# A helical minibinder against an L,D-transpeptidase family protein

The starting design is a 63-residue minibinder that lays three helices and their connecting loops against strands and loops of the target, an L,D-transpeptidase family protein from Sphingomonadaceae.

Target: MLLADEPAATAVAEPAKAATVDPKPAKQAVAAKKPVDERFVIKRILPIEGPIKYGEWHWNEEGAPKDGPIVITVDLDARVLSIFRSGYEIGATAVLLGTEEKPTPLGVFPITQKKRHHVSNLYDAEMPYMQRLTDDGITLHASEVEWGYASHGCIGMPESFAAKVFATTKIGDRVFITRGKMVKTGDSLVES

Starting binder: QVQFSGLGELTPGEMRQAEETLRRHLVEKKGFSEKEFEEFMRIFRSKSYEDLVEVVRQVEPEL

Backbone model:
Amino acid sequence: MLLADEPAATAVAEPAKAATVDPKPAKQAVAAKKPVDERFVIKRILPIEGPIKYGEWHWNEEGAPKDGPIVITVDLDARVLSIFRSGYEIGATAVLLGTEEKPTPLGVFPITQKKRHHVSNLYDAEMPYMQRLTDDGITLHASEVEWGYASHGCIGMPESFAAKVFATTKIGDRVFITRGKMVKTGDSLVES
Amino acid sequence: QVQFSGLGELTPGEMRQAEETLRRHLVEKKGFSEKEFEEFMRIFRSKSYEDLVEVVRQVEPEL
Repeated sequence: MLLADEPAATAVAEPAKAATVDPKPAKQAVAAKKPVDERFVIKRILPIEGPIKYGEWHWNEEGAPKDGPIVITVDLDARVLSIFRSGYEIGATAVLLGTEEKPTPLGVFPITQKKRHHVSNLYDAEMPYMQRLTDDGITLHASEVEWGYASHGCIGMPESFAAKVFATTKIGDRVFITRGKMVKTGDSLVES
Repeated sequence: QVQFSGLGELTPGEMRQAEETLRRHLVEKKGFSEKEFEEFMRIFRSKSYEDLVEVVRQVEPEL
């Protein structure tokens, strides 16, 4: 069966909400009943003032470990993607997402394929910096991220940000797609 | 590194080496469960030859 790929963005009239990633001070868990992998505990949230606007992105690796596990989070209510290395947020961007008719799926998805230059088989559309998440063709890729636009389920990132993510991730790194989840310093990225 | 013949499909030996390489990366480094690894391999085996080679090259360590 041919996997479906995301087409070029379609225009939608609804503005996206941007959300802050760390609204509160760090809180350490009191009950340490089992060891936690500290590399997946949030240690830094980028200090971004206010909502992230469409087309706006932030990247800052200063003070973050040079190596370590990568986690990507995407919150569908906030319309924000964050990327963490060893618990340090190193990037955040507003994203293009799907609609109710063609939703971006919730869940945990490993990156299964990466192509710097990909053309959608279904829609004959370019998908620079493509990273496949689902068997049926939901991907991360470069796209225009503007107010009033939507995808058919893929997660679109501004091209410069998409390039940085592509250079950072490896096959098998996990993307956590949530709705309405707020995270803060001290939270585990991998706990459901 | 896995050696590829370039003949447009993987030999059984090439597939075995590719799977070993992917298991080291996904299970040992990325923490895949056996179920997660088998699902990845199902998807991996369905790809075109060019895509299979590219995935393997992307997980191999740099020399």

All structures are models, and each effect on binding is computed rather than measured.

The binder's H25, K30, F32 and E36 line target residues I171 to R174. Its F40 and I43 cover target T112, I171 and D135, while K47, D51 and Q58 hydrogen-bond to the strand from Q113 to K115. Each trial modifies the baseline, the best design so far.

## Helix 1 and the surface around target I171

The first trial, H25R/K30R/Q58M, gives a large predicted loss. The variant has no reliable pose, so its contacts are unknown. H25 and Q58 had hydrogen-bonded to the target backbone at I171 and K114, and methionine lacks glutamine's polar amide, but the two bulky arginines could also be responsible.

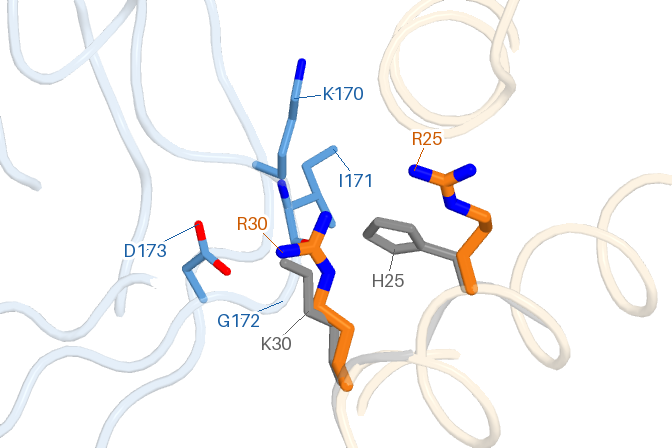
H25R and K30R overlaid on the baseline pose near target K170 to D173, with old side chains gray, new ones orange and target residues blue. In every panel, a dashed line is a polar contact in that particular model; some don't hold up in repeat predictions, and the text doesn't count them.

H25Y/K30M is predicted to strengthen binding greatly and becomes the baseline. Y25 preserves the hydrogen bond to the backbone of target I171 and also packs against that residue. M30 stays against target G172 but gives up the salt bridge to D173. Added nonpolar contact plausibly outweighs the lost ion pair, though neither substitution is tested alone.

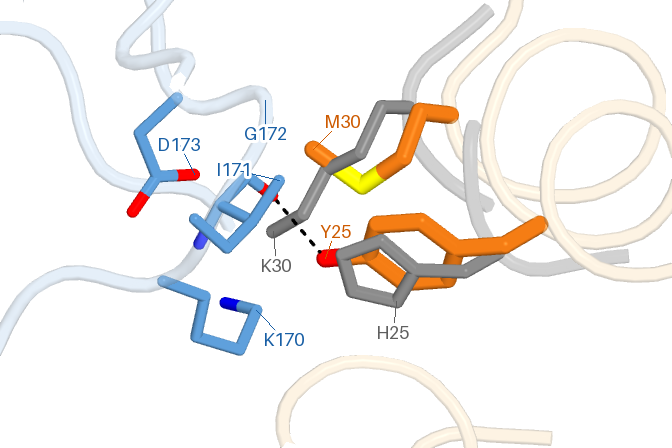
H25Y and K30M beside target K170, I171, G172 and D173.

With Y25F/F40E, predicted affinity decreases sharply, and no dependable pose emerges. Position 25 loses its hydrogen-bonding hydroxyl, while helix 2 gains a charge where F40 covered target T112 and I171. Either could be costly.

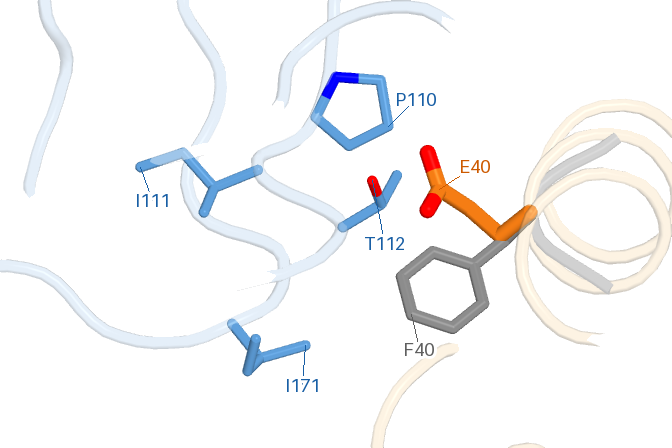
F40E overlaid on the baseline pose near target P110, I111, T112 and I171.

L26R/F32W also brings a large predicted loss and an uncertain pose. L26 only grazed target G172, whereas F32, in the following loop, rested on P110, G172 and R174. Tryptophan may be too large there, or arginine may disturb helix 1.

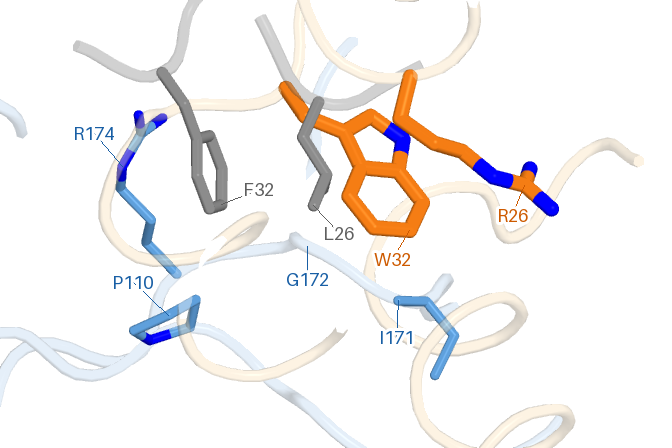
L26R and F32W overlaid on the baseline pose near target P110, I171, G172 and R174.

## Helix 2 and its flanking loops

T21V/I43V/P61A leaves predicted affinity about the same, so the baseline stands. Positions 21 and 61 have no lasting target contact before or after. In helix 2, V43 reaches target T112 and D135 as isoleucine did, suggesting that the extra carbon is dispensable.

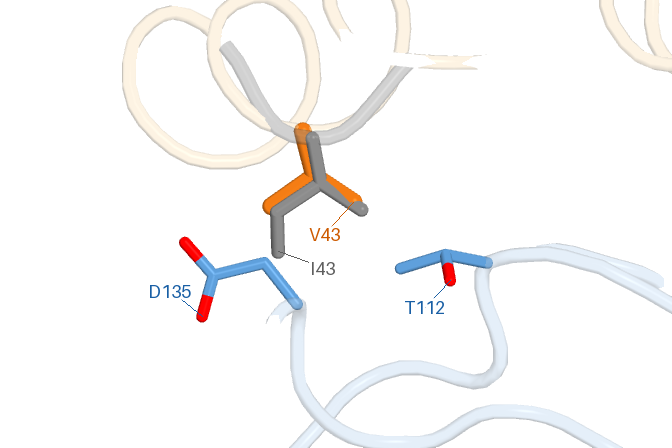
I43V against target T112 and D135.

F32K/K47E/V55L is predicted to weaken binding severely. With no trustworthy pose, only the old contacts offer clues. Lysine replaces an aromatic ring with a positive charge beside target R174, a likely mismatch. The other substitutions alter two residues that packed on target Q113.

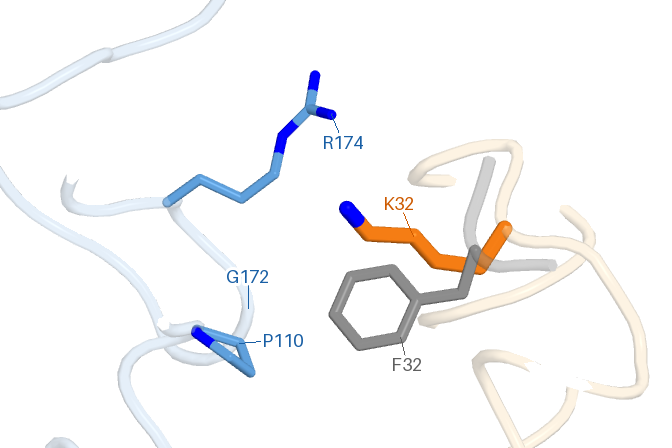
F32K near target P110, G172 and R174.

For G31M/I43E/E54L, the result is a large predicted loss. M31, like glycine, only brushes target R174. E43 gains a hydrogen bond to target T112 but brings its carboxylate near D135, and L54 in helix 3 forfeits a salt bridge to target K115. Both electrostatic changes could outweigh the new bond.

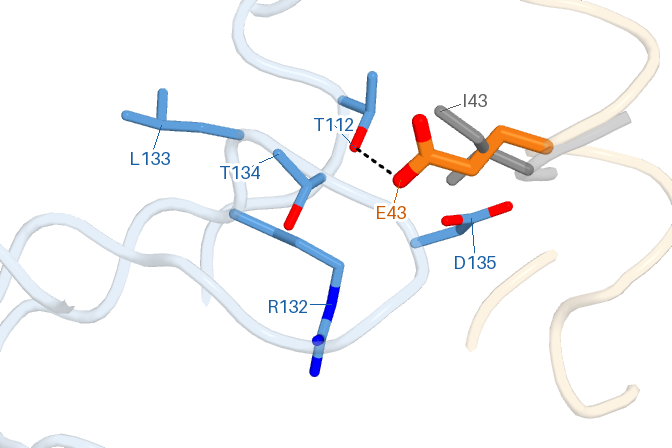
I43E among target T112, R132, L133, T134 and D135.

Predicted affinity is essentially unchanged by E9K/K47M, which is not kept. Position 9 remains out of steady contact. In the loop after helix 2, M47 still packs on target Q113, shedding both lysine's hydrogen bond to it and the like-charge approach to R132. These effects may cancel.

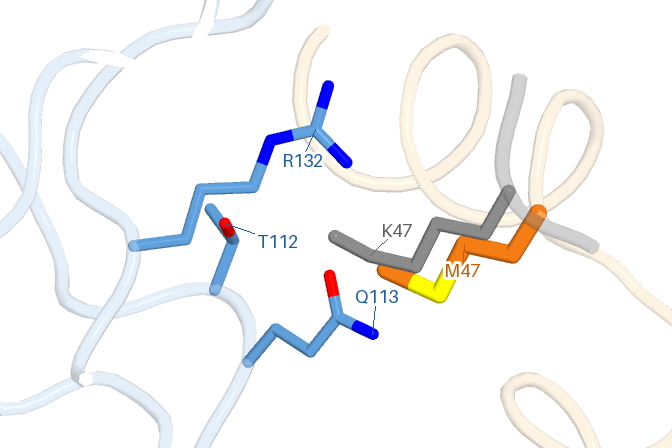
K47M near target T112, Q113 and R132.

F32L/K47R produces a predicted loss. L32 retains target P110 but no longer reaches G172 or R174. R47 leaves target Q113, forms a salt bridge with D135 and packs against the similarly charged R132. The new ion pair apparently cannot offset the lost contacts and continuing repulsion.

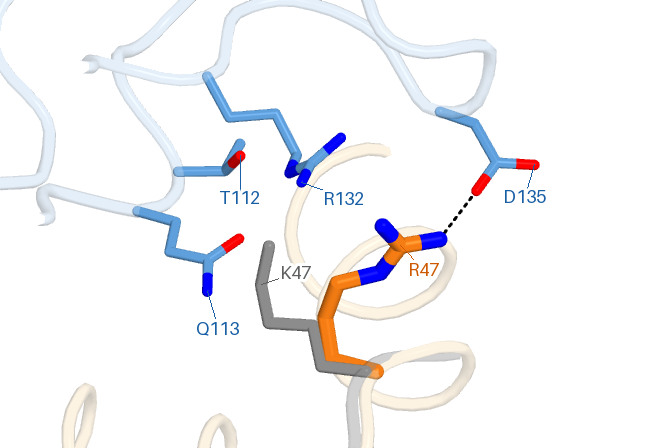
K47R among target T112, Q113, R132 and D135.

Predicted affinity decreases steeply with F32I/Q58D, and the pose is unresolved. Isoleucine lacks the flat ring that spanned three target residues, while aspartate is shorter than Q58 and may miss the backbone of target K114. Every replacement of F32 has accompanied a predicted loss, although always alongside other substitutions.

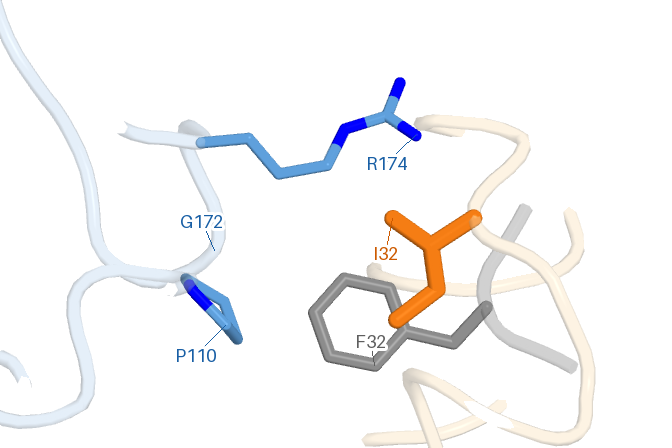
F32I near target P110, G172 and R174.

G31Y/F40Y/E62Y is predicted to weaken binding. Y31 reaches a new patch, packing on the target's R39, F40 and P69 and hydrogen-bonding to that R39. The binder's Y40 leaves target T112 and I171 for P110 and a hydrogen bond to the V108 backbone. Y62 packs on target K170, as glutamate did. The added contacts do not explain the result, but displacement of the ring at binder position 40 might.

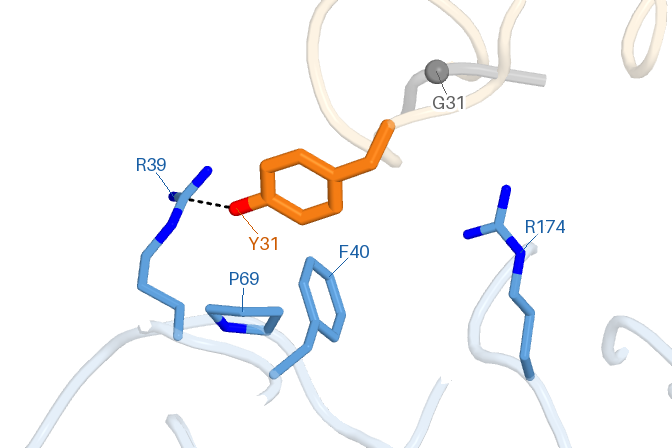
G31Y beside the target's R39, F40, P69 and R174.

## Helix 3 and the target's lysines

E54K/E62Q leads to a large predicted loss, with no convincing pose. E54 had paired with target K115, and E62 lay against K170. Reversing one charge and removing the other probably makes helix 3 a poorer partner for these lysines.

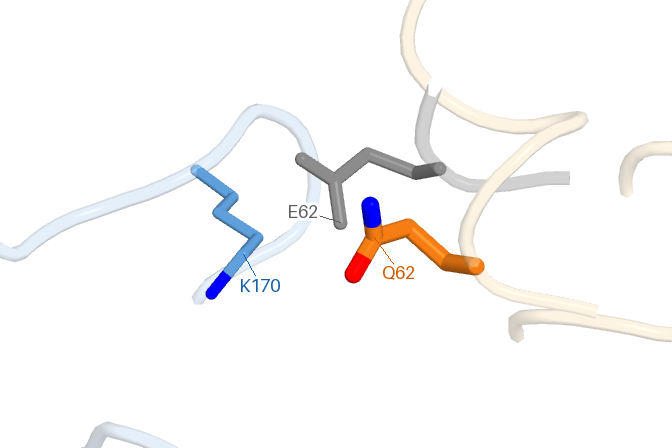
E62Q near target K170.

E36S/E54R/V55E is likewise predicted to weaken binding greatly, leaving the pose undetermined. It removes the acidic partners of target R174 and K115 and puts a charge where V55 packed on Q113. All three replacements of E54 occur in variants with large predicted losses, which implicates its salt bridge without isolating it.

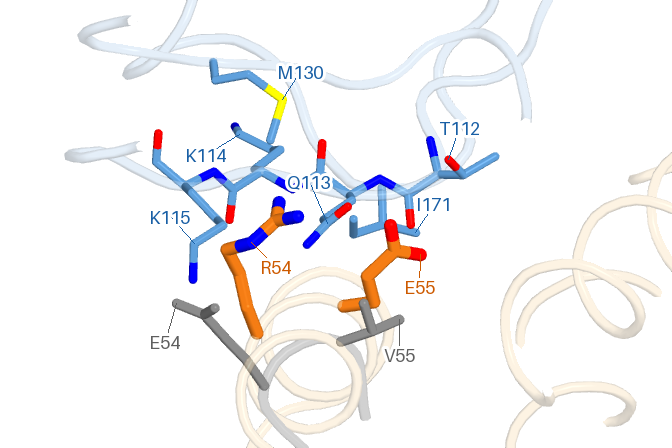
E54R and V55E overlaid on the baseline pose near target T112 to K115, M130 and I171.

## The surfaces around target K170 and Q113

Y25W/E39D/K47L yields a predicted gain and becomes the baseline. W25 keeps the hydrogen bond to the target's I171 backbone and shifts its packing to K170. Position 39 has no steady contact in either form. L47 packs on target Q113 without placing a positive charge near R132. Methionine did the same in a neutral trial, so tryptophan may contribute more, but the shares cannot be separated.

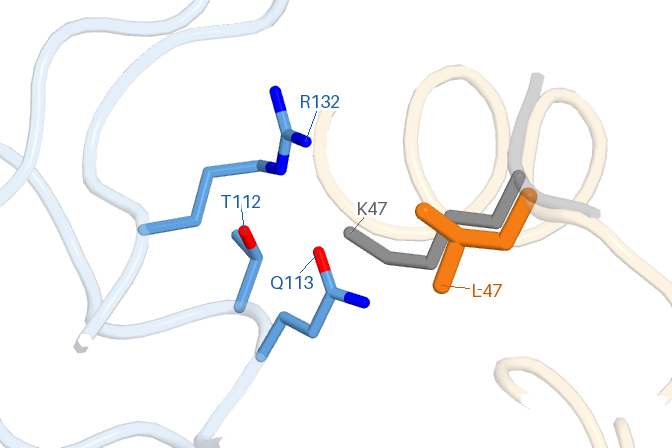
K47L near target T112, Q113 and R132.

E38Q/I43V makes no appreciable difference to predicted affinity and is not kept. Position 38 stays out of steady contact. V43 adds target R132 and T134 to its contacts with T112 and D135, while binder M30 loses a backbone hydrogen bond to target R174. Valine again appears tolerated, without evident advantage.

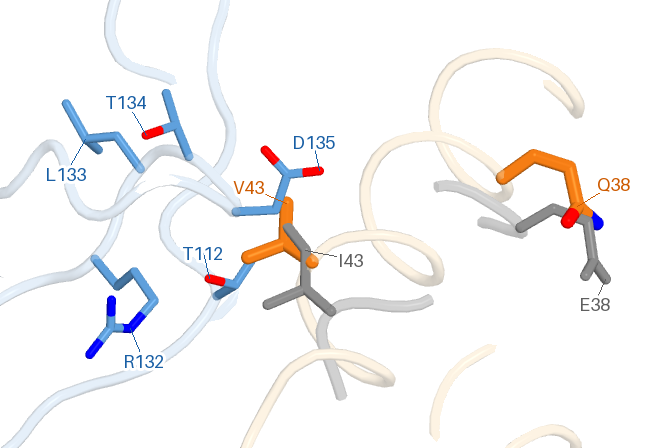
I43V among target T112, R132, L133, T134 and D135.

## The assembled interface

The best design carries H25W/K30M/E39D/K47L relative to the start. It has a confidently modelled interface and a large predicted gain over the starting design.

Final binder: QVQFSGLGELTPGEMRQAEETLRRWLVEKMGFSEKEFEDFMRIFRSLSYEDLVEVVRQVEPEL

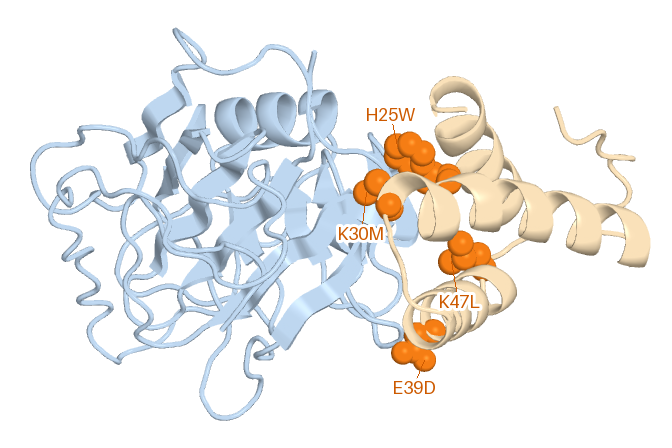
The final complex, with the target pale blue, the binder pale orange and side chains that differ from the start as orange spheres.

The predictions favor a nonpolar center bordered by specific polar contacts, although substitutions were always tested in groups. Binder position 25 suits an aromatic side chain that can hydrogen-bond to the target's I171 backbone, and position 30 suits methionine against G172. Phenylalanine is favored at 32, over target P110, G172 and R174, and at 40, over T112 and I171. Position 43 accepts isoleucine or valine, 47 accepts leucine or methionine against target Q113, and valines at 55 and 59 complete the packing.

Around this center, the models favor keeping binder E36 for target R174, D51 and E54 for K115, E62 near K170, and Q58 for the K114 backbone. They argue against charges at binder positions 32, 40, 43 and 55, positive residues facing target K115, and extra contacts gained at the expense of the central packing.